Student: The target is a nucleotidyltransferase from Pseudomonadota: MSQEKIDRIDLQFEHFQKALARLQEALAEPESSFLRDSIIKRFEVSFEMAWKTMFRYLTNKGERMAPKAWDVIPVAFESLLIADAGLWDKMRNFRNDTSHEYNELRAIELAAYIRSHAEPAFKAFQSEMLKRL

The starting design is an 84-residue minibinder: SRAEIEQARRDYEEKMRILRGLNDAEFDAFVRRYRRDHGDPEDDTTDPYAGLSPAEAERKRRALRLYYRAVLYGQFEDRVEAAL

Predicted complex (target, then binder):
């Protein structure tokens, strides 16, 4: 593995860690409709940075896949970077579903899911990457 | 109610039985439909295995099957939990 490829993985992972930290900051604030929009946006960025980190890491290990979450996440699951396939697929469905922009009940549901399930999943992924880097 | 919980459990068990009965080709087709229905942009003119060696293609098929079996079991369990 060349130093340049290692640096690319580290840079992408740093972007993910910053996105996760911003999500955690929003989750620490008192609830409001404004904060809910911030939580959702920061989740979307964290999700993007997570699967792009998976992509950089896995392709450096010799895996070949399309650079999209649909193909990267299954390989990450088989490689044990993530443990809960249903959780990550539901996150991808939420990331792709824009109905929360026009449906407050959907936005409330998503924000609750992010707090209870998505943020812990991102932390678990962070921990796994730290063990491998 | 108790009756609703029992029905959800039976629905889950039946769906698991059906999924376990699919051969690999039937399961792959189910996964393609699932992804389409959930917003994967389909490019029907693109071979999902284009440019892959036979070993790489088999690797991809195994990863997808492993992942989506786990996804689909989780979805059925979520429906049981929602009924509670």
């Amino acid at each position: 593995m060349s130093q340049e490829k290692i640096d690319r993985i580290d840079l992408q992972f740093e972007h993910f860690q910053k996105a996760l930290a911003r999500l955690q900051e929003a989750l620490a604030e008192p609830e409001s409709s404004f904060l809910r929009d911030s939580i959702i946006k920061r989740f979307e960025v964290s999700f993007e940075m997570a699967w792009k980190t998976m992509f950089r890491y896995l392709t450096n290990k010799g895996e070949r896949m399309a650079p999209k979450a649909w193909d990267v996440i299954p390989v990450a699951f088989e490689s044990l970077l993530i443990a809960d396939a249903g959780l990550w697929d539901k996150m991808r469905n939420f990331r792709n579903d824009t109905s929360h922009e026009y449906n407050e009940l959907r936005a409330i549901e998503l924000a609750a899911y992010i707090r209870s399930h998505a943020e812990p999943a991102f932390k678990a992924f962070q921990s796994e990457m730290l063990k491998r880097l | 109610s108790r009756a609703e919980i029992e029905q959800a459990r039976r629905d889950y068990e039946e769906k698991m039985r059906i999924l376990r009965g699919l051969n690999d080709a039937e399961f792959d087709a189910f996964v393609r439909r699932y992804r389409r229905d959930h917003g994967d942009p389909e490019d029907d003119t693109t071979d999902p295995y284009a440019g892959l060696s036979p070993a790489e293609a088999e690797r991809k098929r195994r990863a997808l099957r492993l992942y989506y079996r786990a996804v689909l079991y989780g979805q059925f369990e979520d429906r049981v939990e929602a009924a509670l």

How does it sit?

Tutor: The binder's third helix lays A63, L64, L66, Y67, A70 and V71 across a largely nonpolar patch around target P74, F77 and A85. From its second helix, R35 and H38 meet target W70, while Y34 hydrogen-bonds to target D89. Salt bridges link binder R35, D40, E56 and R59 to target D71, K68, R64 and E63, respectively. All structures and outcomes here are computed predictions, not measurements.

Student: What does H38I do in the binder's second helix?

Tutor: It is predicted to impair binding, so the start remains the parent. Isoleucine still touches target W70, but a branched side chain may suit that indole less than a flat ring does. Binder D40 also loses its salt bridge to target K68.

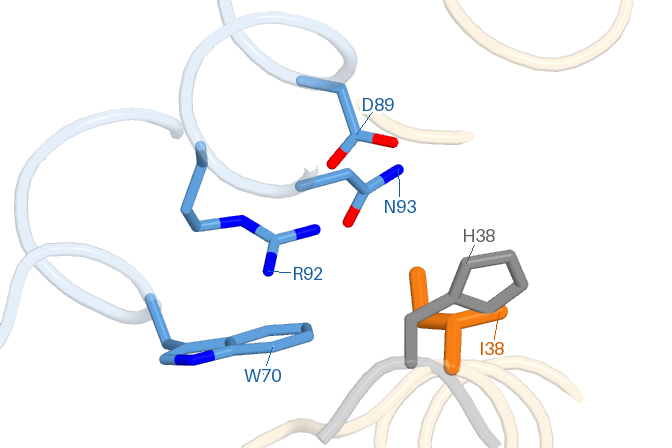
H38I near target W70, D89, R92 and N93, with the old side chain gray, the new one orange and target residues blue. Each close-up shows one of several predicted models, with close polar atoms joined by dashes; only those that persist from model to model count as bonds in the text.

Student: And F30W, in the same helix?

Tutor: This change is predicted to improve binding, and the variant becomes the parent. Neither ring steadily contacts the target. Binder R35 gains a hydrogen bond to the backbone of target W70 while other polar contacts disappear, so any benefit is probably indirect.

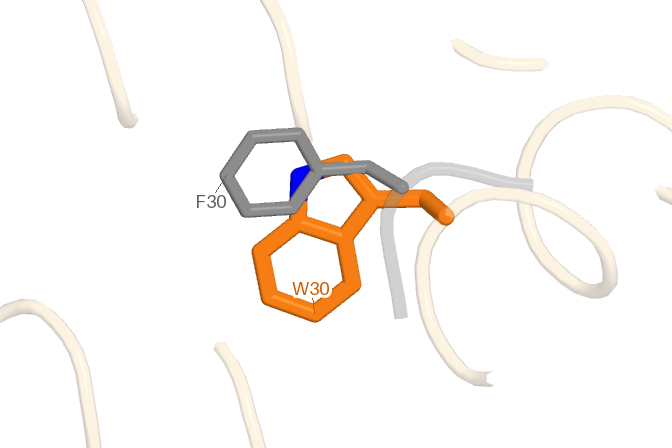
F30W, with no target residue close enough to draw.

Student: What about R35F?

Tutor: The prediction is impaired binding, so R35 stays. Phenylalanine rests against target W70 as arginine does, but cannot hydrogen-bond to its backbone, which may be the cost.

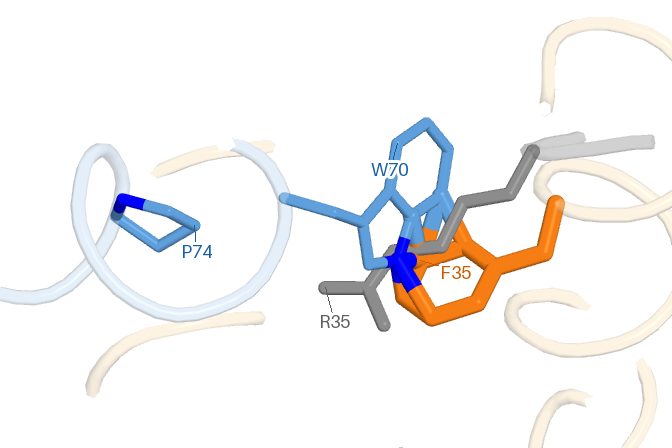
R35F beside target W70 and P74.

Student: How does D43A fare, in the binder's loop?

Tutor: It is predicted to improve binding and joins F30W in the parent. Aspartate only grazes target K68, and alanine has no lasting contact. Binder Y34 and H38 now settle against target W70, suggesting an indirect adjustment, although R35 loses its hydrogen bond there.

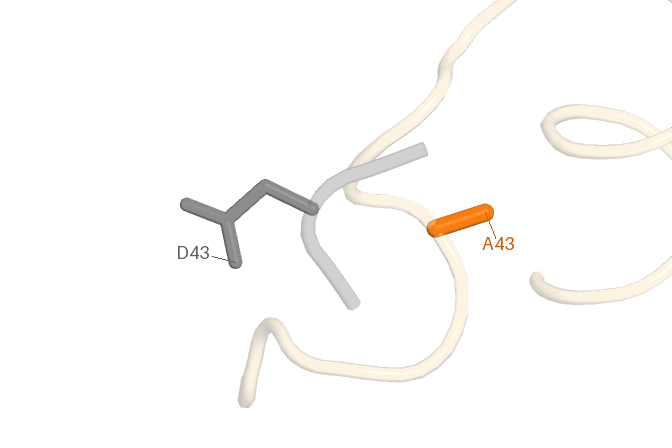
D43A, with the old binder laid onto the new pose and no target residue close enough to draw.

Student: And R62H, in the third helix?

Tutor: Predicted binding is about the same, and the parent stands. Neither side chain engages the target steadily in this setting.

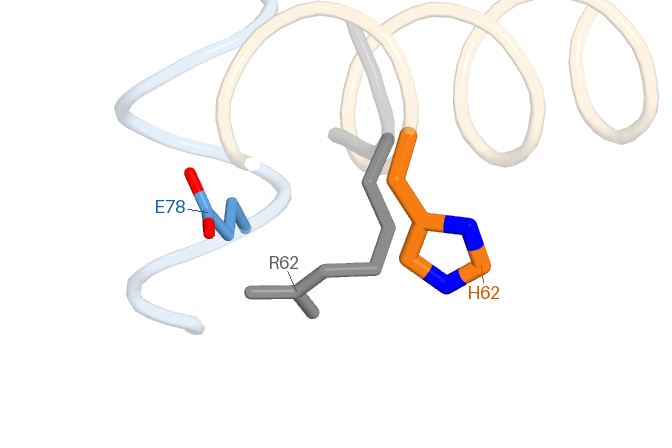
R62H near target E78.

Student: What happens with E42L in the loop?

Tutor: Binding is predicted to be impaired, so E42 is retained. Its carboxylate forms a salt bridge with target K68, whereas uncharged leucine finds no steady partner. Binder Y34 and H38 also lose contact with target W70.

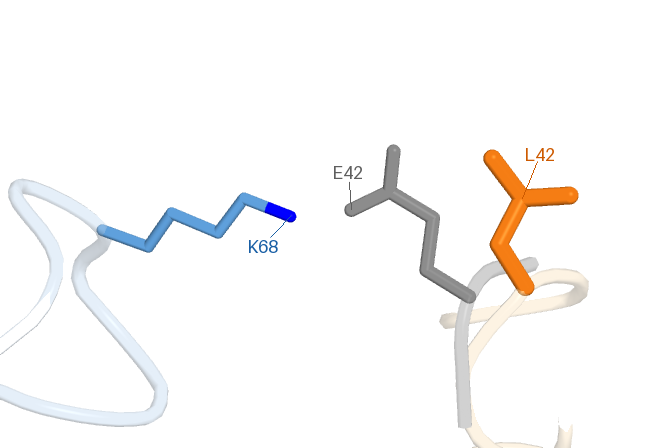
E42L near target K68.

Student: How does R35F behave now that the parent carries D43A?

Tutor: Again it is predicted to impair binding and is set aside. Here arginine pairs with target D71, despite lying near the like charge of target K68. Phenylalanine keeps only the contact with target W70. Both comparisons suggest that this position needs polar bonding as well as bulk.

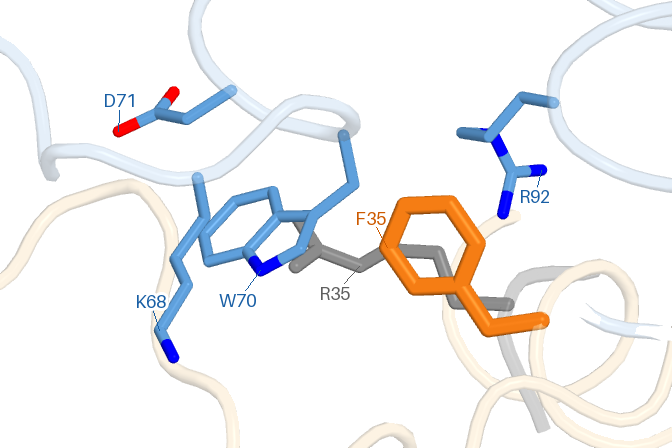
R35F among target K68, W70, D71 and R92.

Student: What does Y67F do in the third helix?

Tutor: It leaves predicted binding essentially unchanged, so the parent keeps tyrosine. Phenylalanine covers the same target I73, P74, F77 and A85, and also touches target D89. The hydroxyl appears to add little.

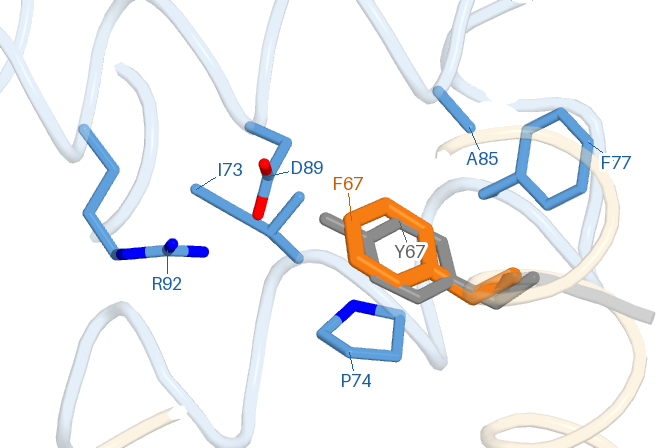
Y67F with target I73, P74, F77, A85, D89 and R92.

Student: And Y67I?

Tutor: That is predicted to impair binding greatly, and it is dropped. Isoleucine fails to reach target I73, while binder A70 and V71 lose their contacts with target F77 and A85, respectively. A broad aromatic ring seems to seat this stretch of helix in a way that a shorter, branched side chain cannot.

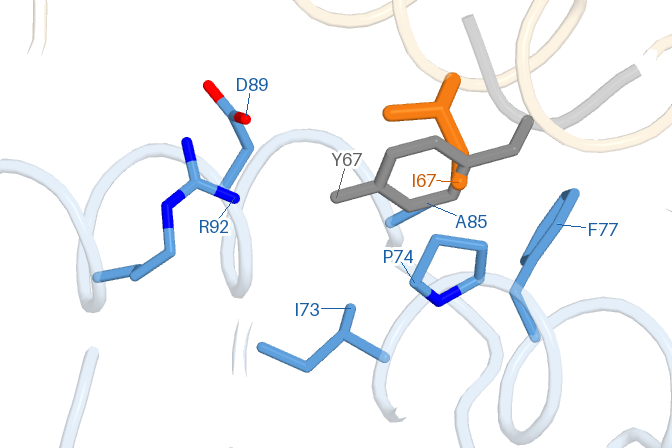
Y67I with target I73, P74, F77, A85, D89 and R92.

Student: What about Y34F, in the second helix?

Tutor: Little difference in binding is predicted, and Y34 stays. The ring remains against target W70 but no longer touches or hydrogen-bonds to target D89. That bond may be worth little because water can also satisfy the carboxylate.

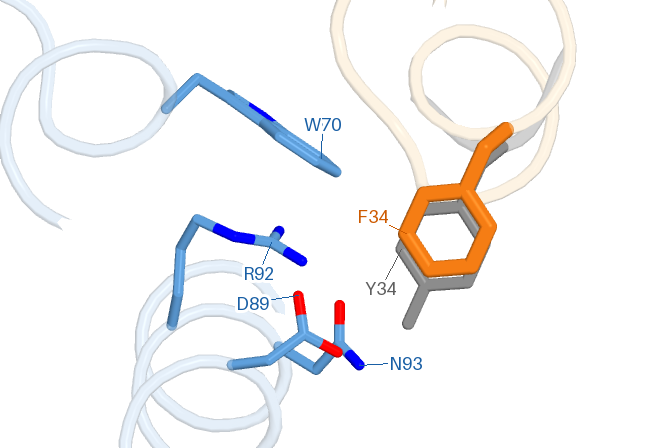
Y34F near target W70, D89, R92 and N93.

Student: How does K60L fare, in the third helix?

Tutor: It is predicted to improve binding and is carried forward with F30W+D43A. Lysine brushes target D71, while leucine lightly meets target M65 and V75, plausibly a better match for nonpolar surroundings. Shifts elsewhere may contribute: binder R62 pairs with target E78, and binder R35 regains its hydrogen bond to the backbone of target W70.

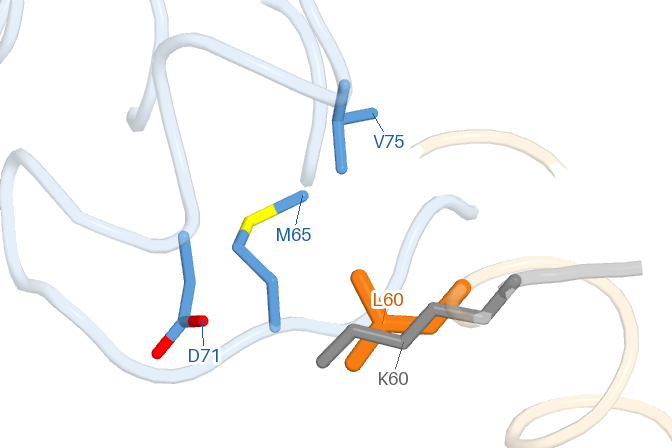
K60L near target M65, D71 and V75.

Student: And A63K, a turn further along?

Tutor: Predicted binding holds level, so alanine stays. Lysine preserves the contacts with target V75 and E78 and adds salt bridges to target E63 and E78. However, binder R62 loses its own bridge to target E78, so the new pairing may partly replace an old one.

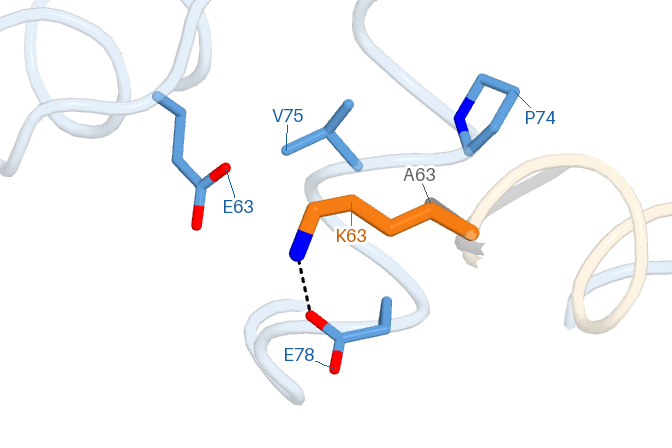
A63K among target E63, P74, V75 and E78.

Student: What does R20A do in the first helix?

Tutor: It has no appreciable effect on predicted binding and is not kept. Neither arginine nor alanine makes a steady contact with the target.

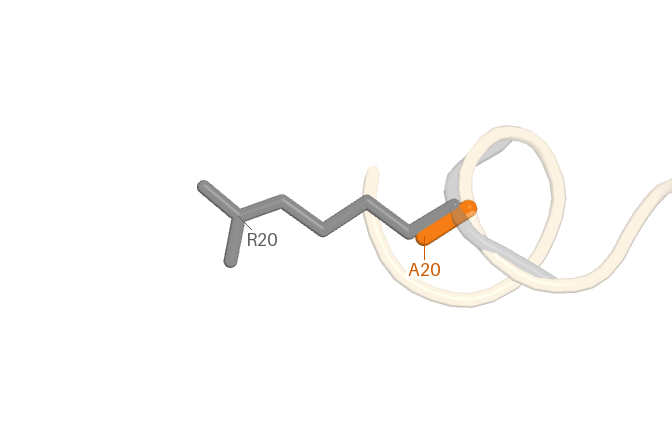
R20A, with no target residue close enough to draw.

Student: What about Y67F with K60L in place?

Tutor: Once more, binding is predicted to stay about the same, and the parent is unchanged. This time tyrosine hydrogen-bonds to the backbone and side chain of target D89. Phenylalanine gives that up but keeps the nonpolar contacts, strengthening the inference that the ring matters most.

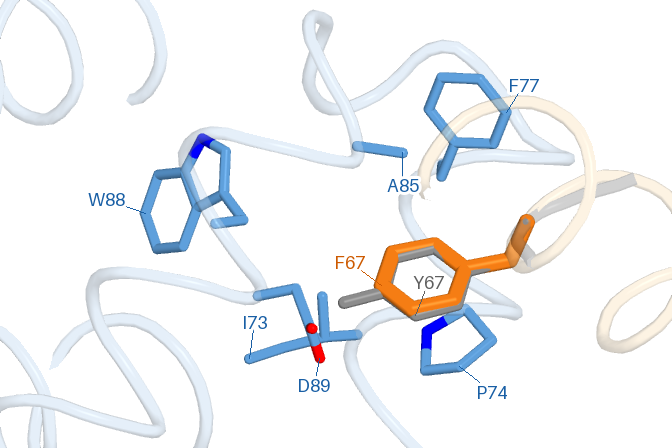
Y67F with target I73, P74, F77, A85, W88 and D89.

Student: And Y68W, next door?

Tutor: The variant is predicted to bind much like the parent, which stays. Tryptophan lies against target W70, which tyrosine only skims. Binder R35 and Y67 lose hydrogen bonds to the target's backbone, however, perhaps cancelling the extra packing.

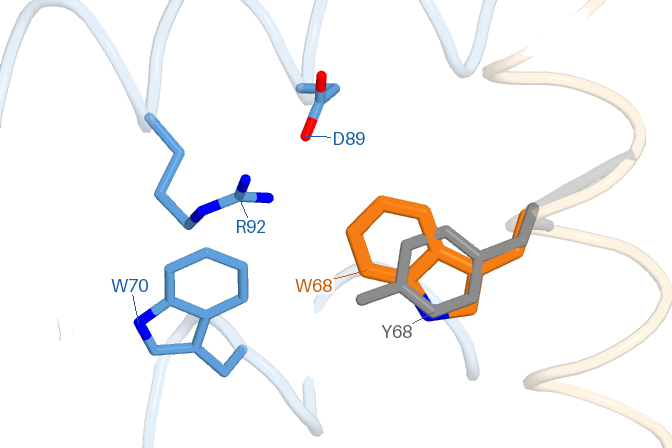
Y68W near target W70, D89 and R92.

Student: What happens with T46E in the loop?

Tutor: Predicted binding hardly moves, so threonine remains. Glutamate turns a glancing contact with target K68 into a salt bridge. Binder D40 and E42 already pair with that lysine, so another acid may be redundant.

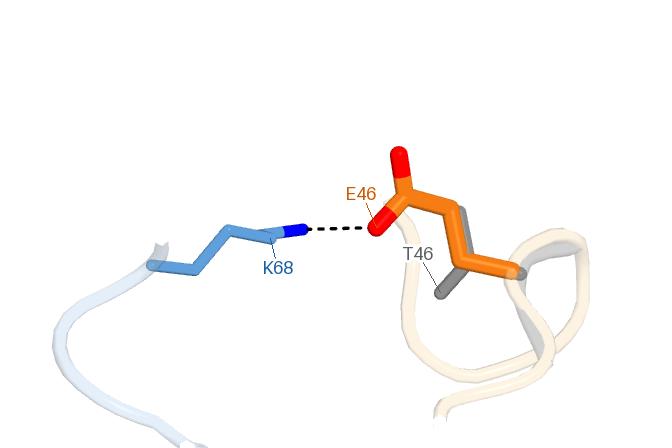
T46E beside target K68.

Student: And R62M, in the third helix?

Tutor: It is predicted to neither improve nor impair binding, and is not adopted. Methionine loses arginine's salt bridge to target E78 and has no steady contact of its own, suggesting that this bridge is dispensable.

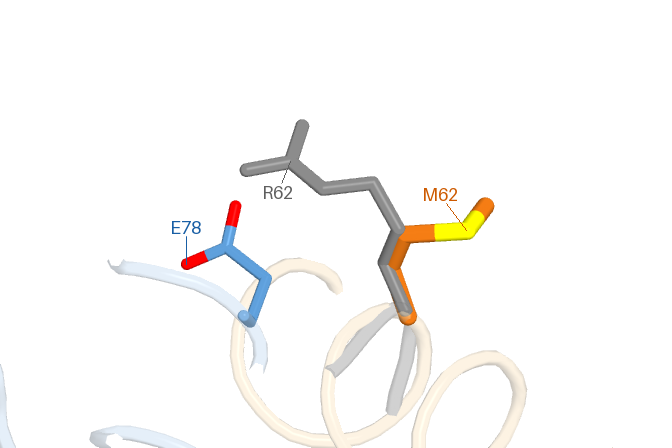
R62M near target E78.

Student: Which variant comes out best overall?

Tutor: F30W+D43A+K60L, which is predicted to improve binding greatly over the start and has a confidently modelled interface. Its sequence is: SRAEIEQARRDYEEKMRILRGLNDAEFDAWVRRYRRDHGDPEADTTDPYAGLSPAEAERLRRALRLYYRAVLYGQFEDRVEAAL

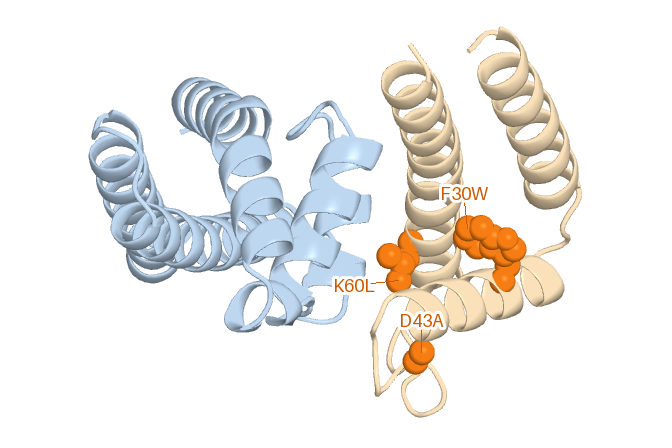
The final complex, with the target pale blue, the binder pale orange and the side chains of F30W+D43A+K60L as orange spheres.

Student: So what does this target want from a binder?

Tutor: The predictions favor an aromatic ring at binder position 67, either tyrosine or phenylalanine, over target I73, P74, F77 and A85, flanked by the nonpolar face of the third helix. Around target W70 and D71, they favor arginine at binder position 35 for packing and polar bonding, and histidine over isoleucine at 38. An acid at binder position 42 suits target K68.

They also prefer leucine at binder position 60, near target M65 and V75, along with binder W30 and A43, whose benefits direct contacts do not explain.

The changes to avoid are those that trade the ring at binder position 67 for a branched side chain, or the charges at 35 and 42 for nonpolar ones. Extra salt bridges from binder positions 46 and 63 bring no clear gain in predicted binding.